# Changing a minibinder against a sigma-70 region 2 protein

The target is an RNA polymerase sigma-70 region 2 domain-containing protein from Caldisericota.

Target sequence: MNKDREKKILSEILNGDEVAFDEFYEEYFPKVYKYAYKRVKSREVVEDLTSETFIKVLKGLPHFEVREYGGLDVWIYKIERNVIRDWFRRNIGKETLPFEEEWENKFFPILNDPYVTMEVSEIRDFISNALDEIPAQYKEIINLRFFGRRSLKEIAMILGKTEDNVKVLQFRALNALRNRLKEKLDEK

Starting binder: SWRRALRRMLDLYDEYVARSSGGASLDEVLEAREEFLRRVEEVVEEEKEEELAKGEESPEDIELRLDQIRGLAHILGNAQLSDEEVEEYRRRQ

Predicted starting complex, target first:
Amino acid sequence: MNKDREKKILSEILNGDEVAFDEFYEEYFPKVYKYAYKRVKSREVVEDLTSETFIKVLKGLPHFEVREYGGLDVWIYKIERNVIRDWFRRNIGKETLPFEEEWENKFFPILNDPYVTMEVSEIRDFISNALDEIPAQYKEIINLRFFGRRSLKEIAMILGKTEDNVKVLQFRALNALRNRLKEKLDEK
Amino acid sequence: SWRRALRRMLDLYDEYVARSSGGASLDEVLEAREEFLRRVEEVVEEEKEEELAKGEESPEDIELRLDQIRGLAHILGNAQLSDEEVEEYRRRQ
């Protein structure tokens, strides 16, 4: 949405123009929903976070200033990040996050997200291609651990191995991925 | 570019592995991990500033792409830790 339309649409929404609100909602709903879904896998939770975001945006509109926030898009995303962060603090635990899970979610959710029509990300495709180029046994460990979300204990049971053996295999699999990534970066 | 940021992260990981190998104490390993992650954040922030200056992508897309690098760094950094080191890290949190 261009800057002139932003100022006009905001004034119209504040004056109760339902057509302006519908235009605003249609513009931003897919963006807000997509952002929440990239960070939270539950569809029900994403819908709640999306709704809460729009409510807070509407409450804040009378005080929004384009110069202060760099634009409507940036301001809406700042509100949404706070909504999502507050949800995690209320629902996951405020003092600690699972040692591995938060960062695993940041690394892997975009590769397997069925709801987002993702424009092909160069880095996502680069990492995925590297995974296809390491030995299959290492790819299997990474797929089970990070895409399949299996604990090391579950993987040990699935593969008929000890947990310690699976830890070593995970370490070797990740090193193989790291080495392949470095090789691919050197080729280009 | 993100290629440069990814390469720099992988080089920092190699330094972390070197510091964590051999007879390194539990404190030395955990310190090396924290330094690795801190330096990765510096690399990512530098790349973010460069990409924002280009104005070719939304800030969200830039951040999402750079989160891939952050996430990989944390996964690699955690995979270096023994069970004993993981327990000590959790105790300090």

All structures and binding effects here are model predictions, and experiments might show something different.

## W2F and H74N

In the starting design, the first reference, binder Trp2 hydrogen-bonds to target Glu122 and lies against Ile123 and Phe126, while binder His74 hydrogen-bonds to target Trp103. What happens with phenylalanine at 2 and asparagine at 74?

The design scores far below the reference. The binder shifts, Phe2 keeps only target Ile123, and Asn74 meets target Glu100 instead of Trp103. Lost packing and hydrogen bonds probably matter, though neither change can be blamed alone.

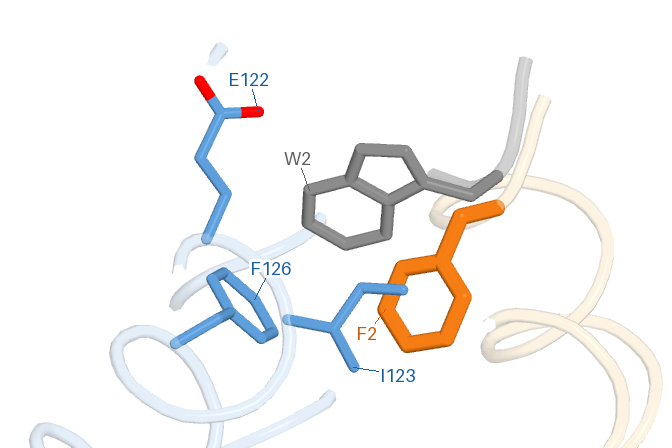
W2F beside target Glu122, Ile123 and Phe126, with the old side chain gray, the new one orange and target residues blue. The close-ups each come from a single predicted structure, whose polar contacts are dashed; a bond that most other predictions lack is treated as absent in the text.

## L64K

Leu64, in the binder's third helix, touches target Ile110. How does lysine compare?

It ranks about level, so the reference stays. Lys64 finds no steady partner, which suggests that the hydrophobic contact contributes little.

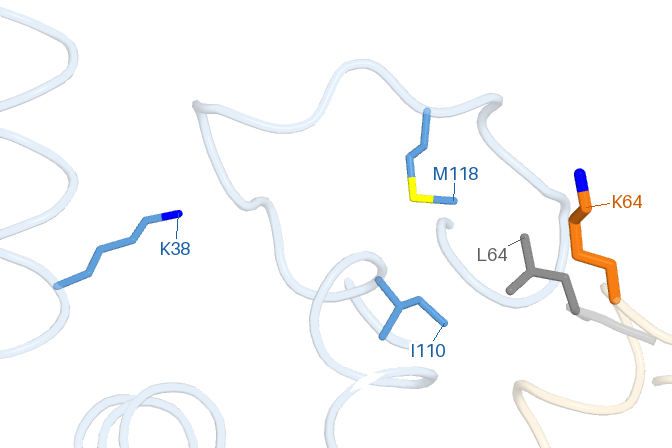
L64K with target Lys38, Ile110 and Met118.

## L72G and N78L

On the same helix, Leu72 rests against target Phe107 and Asn78 against target Phe99. What follows when they become glycine and leucine?

The pair is computed to be roughly neutral and is not kept. Gly72 only grazes Phe107, while Leu78 retains Phe99. In a shifted pose, binder Asp83 hydrogen-bonds to the backbone of target Leu152, perhaps offsetting the lost packing.

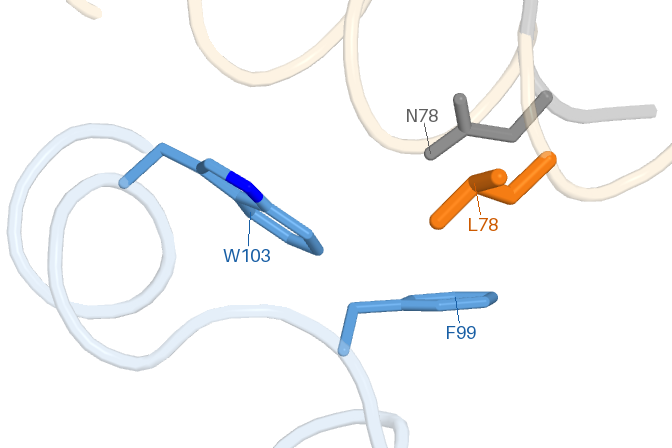
N78L with target Phe99 and Trp103.

## R3Q and L10D

In the binder's first helix, Arg3 contacts target Leu185, and Leu10 contacts target Leu181 and Lys182. How do glutamine at 3 and aspartate at 10 fare?

They are predicted to destabilize the complex greatly, and the binder can no longer be placed reliably. Burying a carboxylate against nonpolar side chains is a plausible cause, although R3Q may contribute.

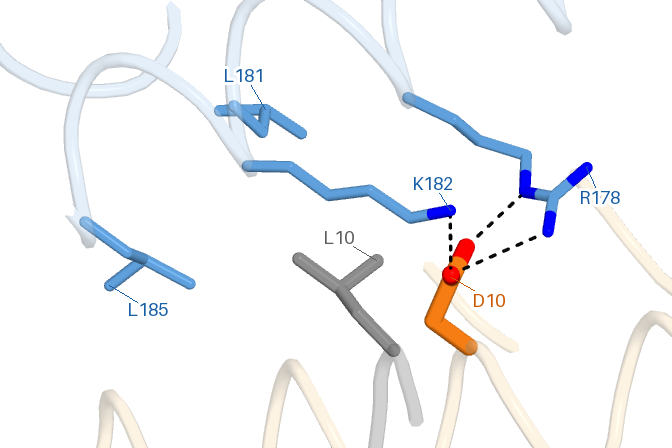
L10D with target Arg178, Leu181, Lys182 and Leu185.

## L64A

What if binder Leu64, which touches target Ile110, is shortened to alanine?

The design scores alongside the reference, which is retained. Ala64 merely brushes target Val120. As with lysine, the leucine appears dispensable.

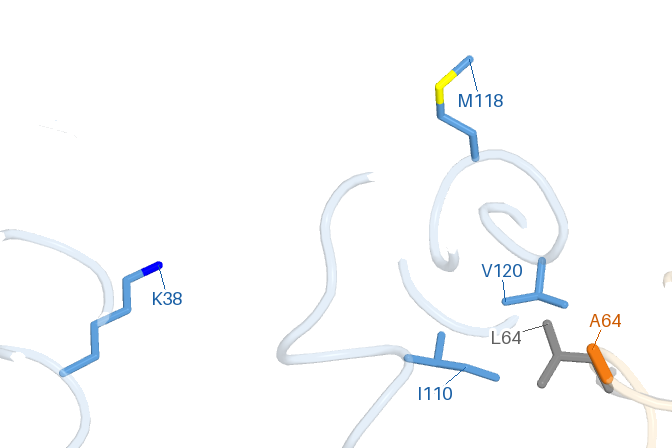
L64A with target Ile110, Met118 and Val120.

## R90Y

Arg90, in the binder's fourth helix, hardly reaches target Phe99. What does tyrosine do here?

The ranking is essentially unchanged, and arginine stays. The pose shifts and Tyr90 settles against Phe99, but this aromatic contact brings no evident benefit.

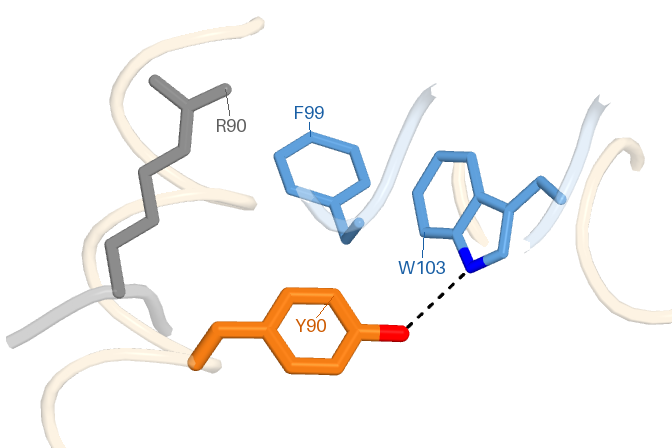
R90Y near target Phe99 and Trp103, with the old binder overlaid on the new pose.

## Y89E

Neighboring binder Tyr89 lies against target Phe99. How does exchanging its ring for glutamate affect the design?

The change is computed to be favorable, and this design becomes the reference. Glu89 has no steady target contact, but the binder repositions: its Val17 meets target Phe171, and its Asp83 gains a salt bridge to target Arg145 and a hydrogen bond to the Leu152 backbone. The benefit may therefore be indirect.

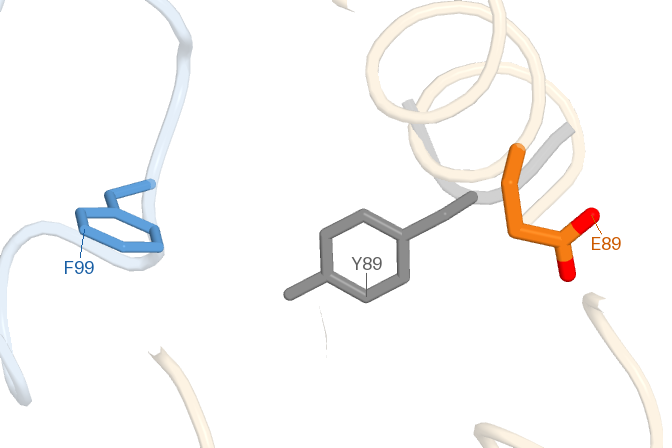
Y89E with target Phe99.

## D14Y

Asp14, in the binder's first helix, forms salt bridges with target Arg178 and Lys182. What is the effect of tyrosine?

The design ranks lower and is set aside. Tyr14 only skims Arg178, and binder Asp11 switches from Lys182 to Arg178. This basic patch probably needs both carboxylates to be well paired.

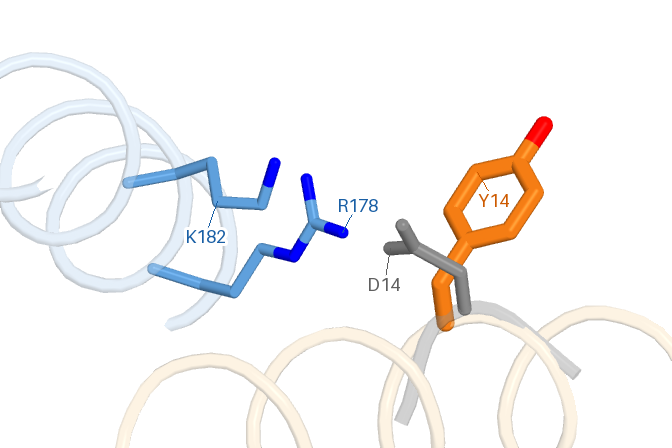
D14Y with target Arg178 and Lys182.

## Q68L

In the reference, Gln68 of the binder's third helix touches target Ile110 and Ile123. Where does leucine leave the design?

It scores above the reference, so Q68L is carried forward with Y89E. Leu68 keeps both contacts and adds target Phe107 and Arg124. A nonpolar side chain likely suits this mostly hydrophobic pocket better than an amide, which must shed water to enter.

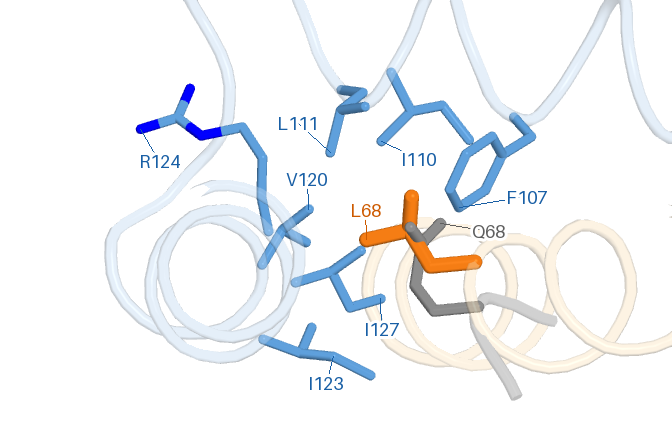
Q68L with target Phe107, Ile110, Ile123 and Arg124.

## H74R and N78M

Binder His74 hydrogen-bonds to target Trp103. Binder Asn78 now touches target Phe146 and bonds through its own backbone to target Gln170. What do arginine at 74 and methionine at 78 bring?

Together they are computed to be about neutral, leaving the reference in place. Arg74 loses the hydrogen bond but still leans on Trp103. Met78 preserves both contacts, as a backbone bond needs no particular side chain.

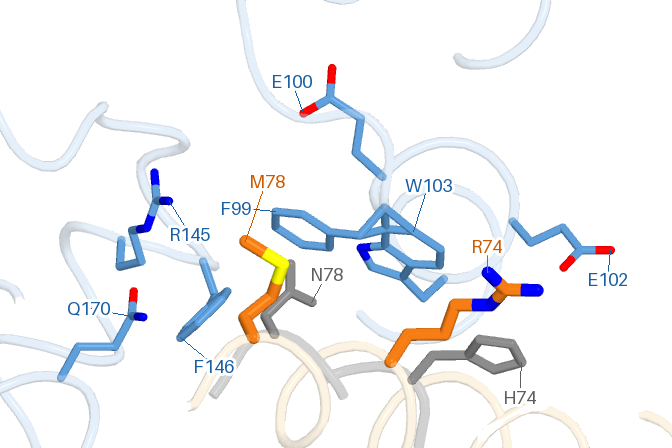
H74R and N78M with target Trp103, Phe146 and Gln170.

## D67W

Asp67, on the binder's third helix, only lightly touches target Trp103, Lys106 and Ile110. How does tryptophan rank there?

It ranks about the same and is not adopted. Trp67 spreads over target Glu102, Trp103 and Lys106, and binder Arg90 pairs with target Glu101. The contacts do not explain the lack of gain.

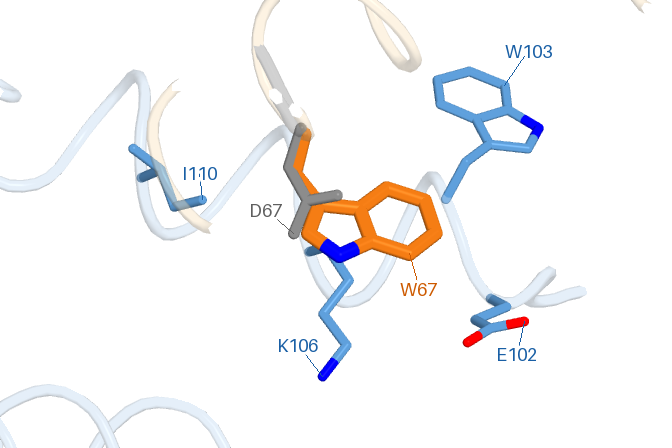
D67W with target Glu102, Trp103, Lys106 and Ile110.

## L68F and E89W

Binder Leu68 sits among target Phe107, Ile110, Ile123 and Arg124, and binder Glu89 now touches target Phe99. What results from phenylalanine at 68 and tryptophan at 89?

The pair is computed to be unfavorable. Phe68 additionally reaches target Leu111 and Ile127, and Trp89 contacts Phe99, but the binder moves and its Tyr13, Val17 and Leu72 lose contacts. The pocket may be crowded, or a ring at 89 may undo the benefit of Y89E.

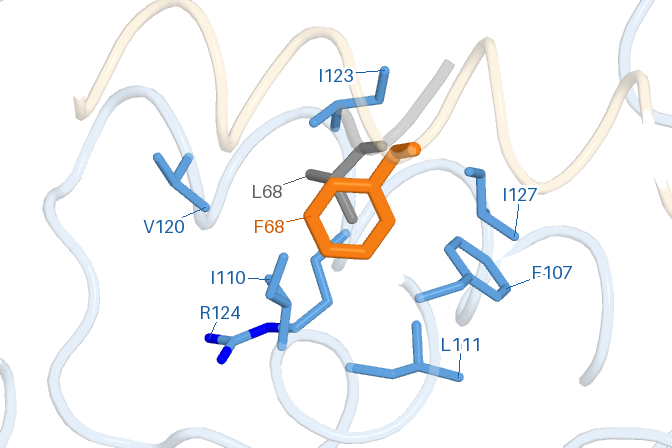
L68F with target Phe107, Leu111, Ile123 and Ile127.

## Q93W

The binder's terminal Gln93 rests on target Phe99. Does tryptophan make a difference?

The design scores roughly level, and glutamine remains. Trp93 makes no lasting target contact, suggesting that this terminus matters little.

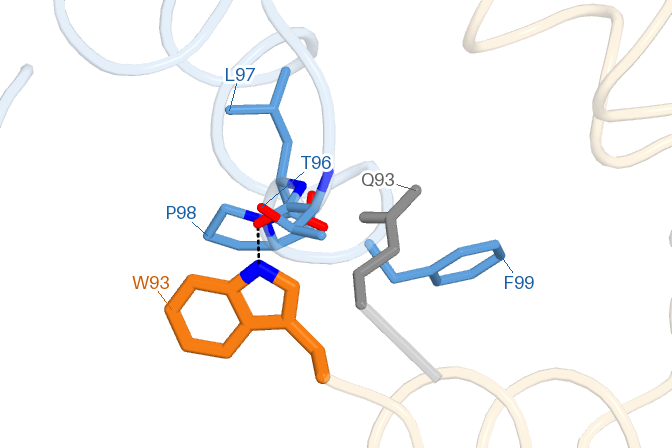
Q93W near target Thr96 through Phe99, with the old binder overlaid on the new pose.

## R33E and N78G

Arg33, in the binder's second helix, grazes target Phe99, while binder Asn78 engages target Phe146 and Gln170. What happens with glutamate at 33 and glycine at 78?

The changes are predicted to destabilize the complex. Neither new residue holds a target contact, the pose shifts, and binder Tyr13 loses its hydrogen bond to target Asn175. Since leucine and methionine are tolerated at 78, glycine may loosen the helix, but the charge reversal at 33 could also be responsible.

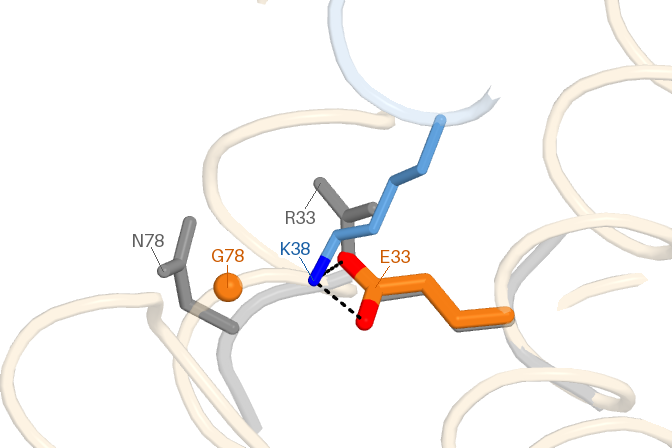
R33E and N78G with target Lys38, the old binder overlaid on the new pose.

## G71V and D83L

Binder Gly71 skims target Trp103 and Phe107. Asp83, in the binder's fourth helix, pairs with target Arg145 and hydrogen-bonds to the backbone of Leu152 and Lys153. How do valine at 71 and leucine at 83 compare?

This design scores below the reference. In an altered pose, Val71 touches Trp103 and Leu83 turns to target Phe171. Losing the aspartate's polar network is a likely cost, though the valine's effect is not separated.

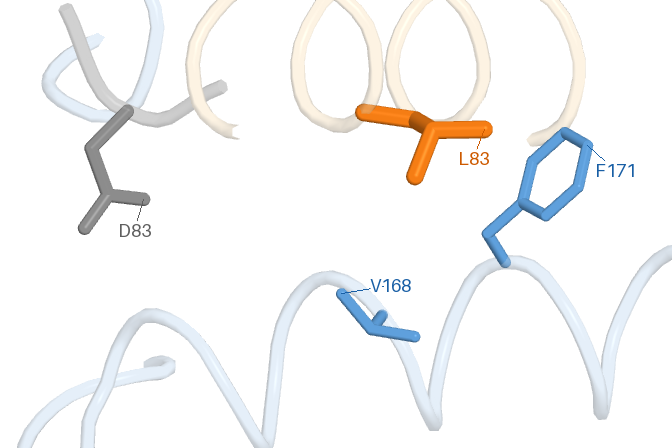
D83L near target Val168 and Phe171, with the old binder overlaid on the new pose.

## R65Q and Q80F

Arg65, in the binder's third helix, lies along target Glu119, Val120 and Ile123, and binder loop residue Gln80 touches target Phe171. What comes of glutamine at 65 and phenylalanine at 80?

They are predicted to stabilize the complex, and both are kept. Gln65 hydrogen-bonds to the Glu119 backbone while retaining Val120 and Ile123, Phe80 meets Phe171, and binder Asp67 gains a salt bridge to target Lys106. The new polar bonds, the aromatic pairing or both could explain the gain.

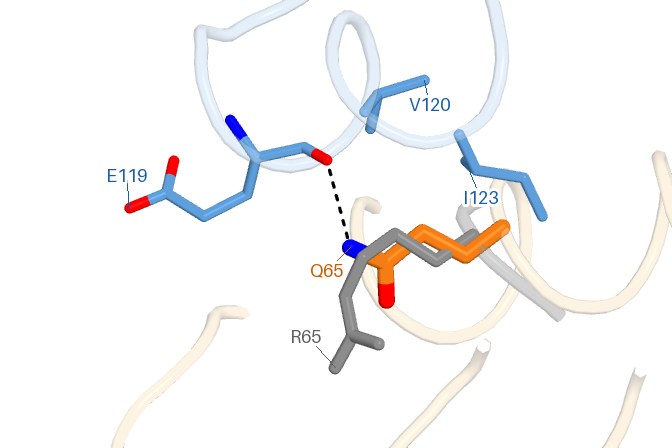
R65Q with target Glu119, Val120 and Ile123.

## Y89E, Q68L, R65Q and Q80F together

The best design carries these four changes and ranks far higher than the start, with a confidently predicted interface.

Final binder: SWRRALRRMLDLYDEYVARSSGGASLDEVLEAREEFLRRVEEVVEEEKEEELAKGEESPEDIELQLDLIRGLAHILGNAFLSDEEVEEERRRQ

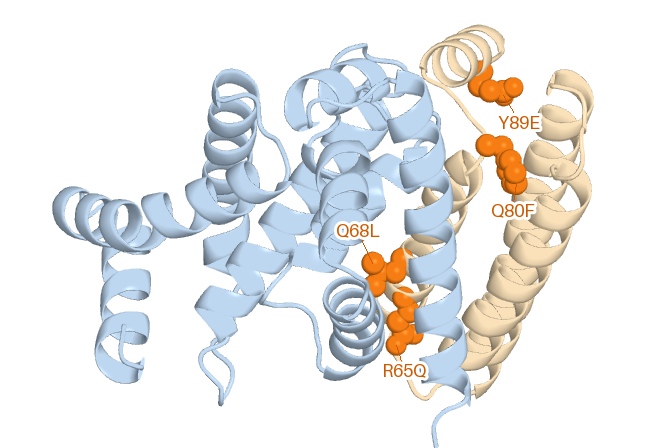
The whole complex, with the target pale blue, the binder pale orange and side chains that differ from the start as orange spheres.

## What the predictions favor

On the binder's first helix, the predictions favor Trp2, Leu6 and Leu10 against the nonpolar surface of target Ile123, Phe126, Leu181 and Leu185, with acidic residues at 11 and 14 facing target Lys182 and Arg178. On the third helix, they favor leucine at 68 in the pocket around target Phe107, Ile110 and Ile123, with binder Ile75 and Leu76 extending the hydrophobic face. Glutamine at 65 and phenylalanine at 80 are supported as a pair. On the fourth helix, aspartate at 83 suits target Arg145 and the nearby backbone, and glutamate is preferred to tyrosine at 89.

The predictions argue against replacing binder Asp14 with tyrosine. Less certainly, since the evidence comes from paired changes, they discourage aspartate at 10, smaller residues at 2 and 74, phenylalanine at 68, glycine at 78 and leucine at 83. Position 64 is tolerant, and the large aromatics tried at 67, 90 and 93 bring no computed gain, even where they add contact.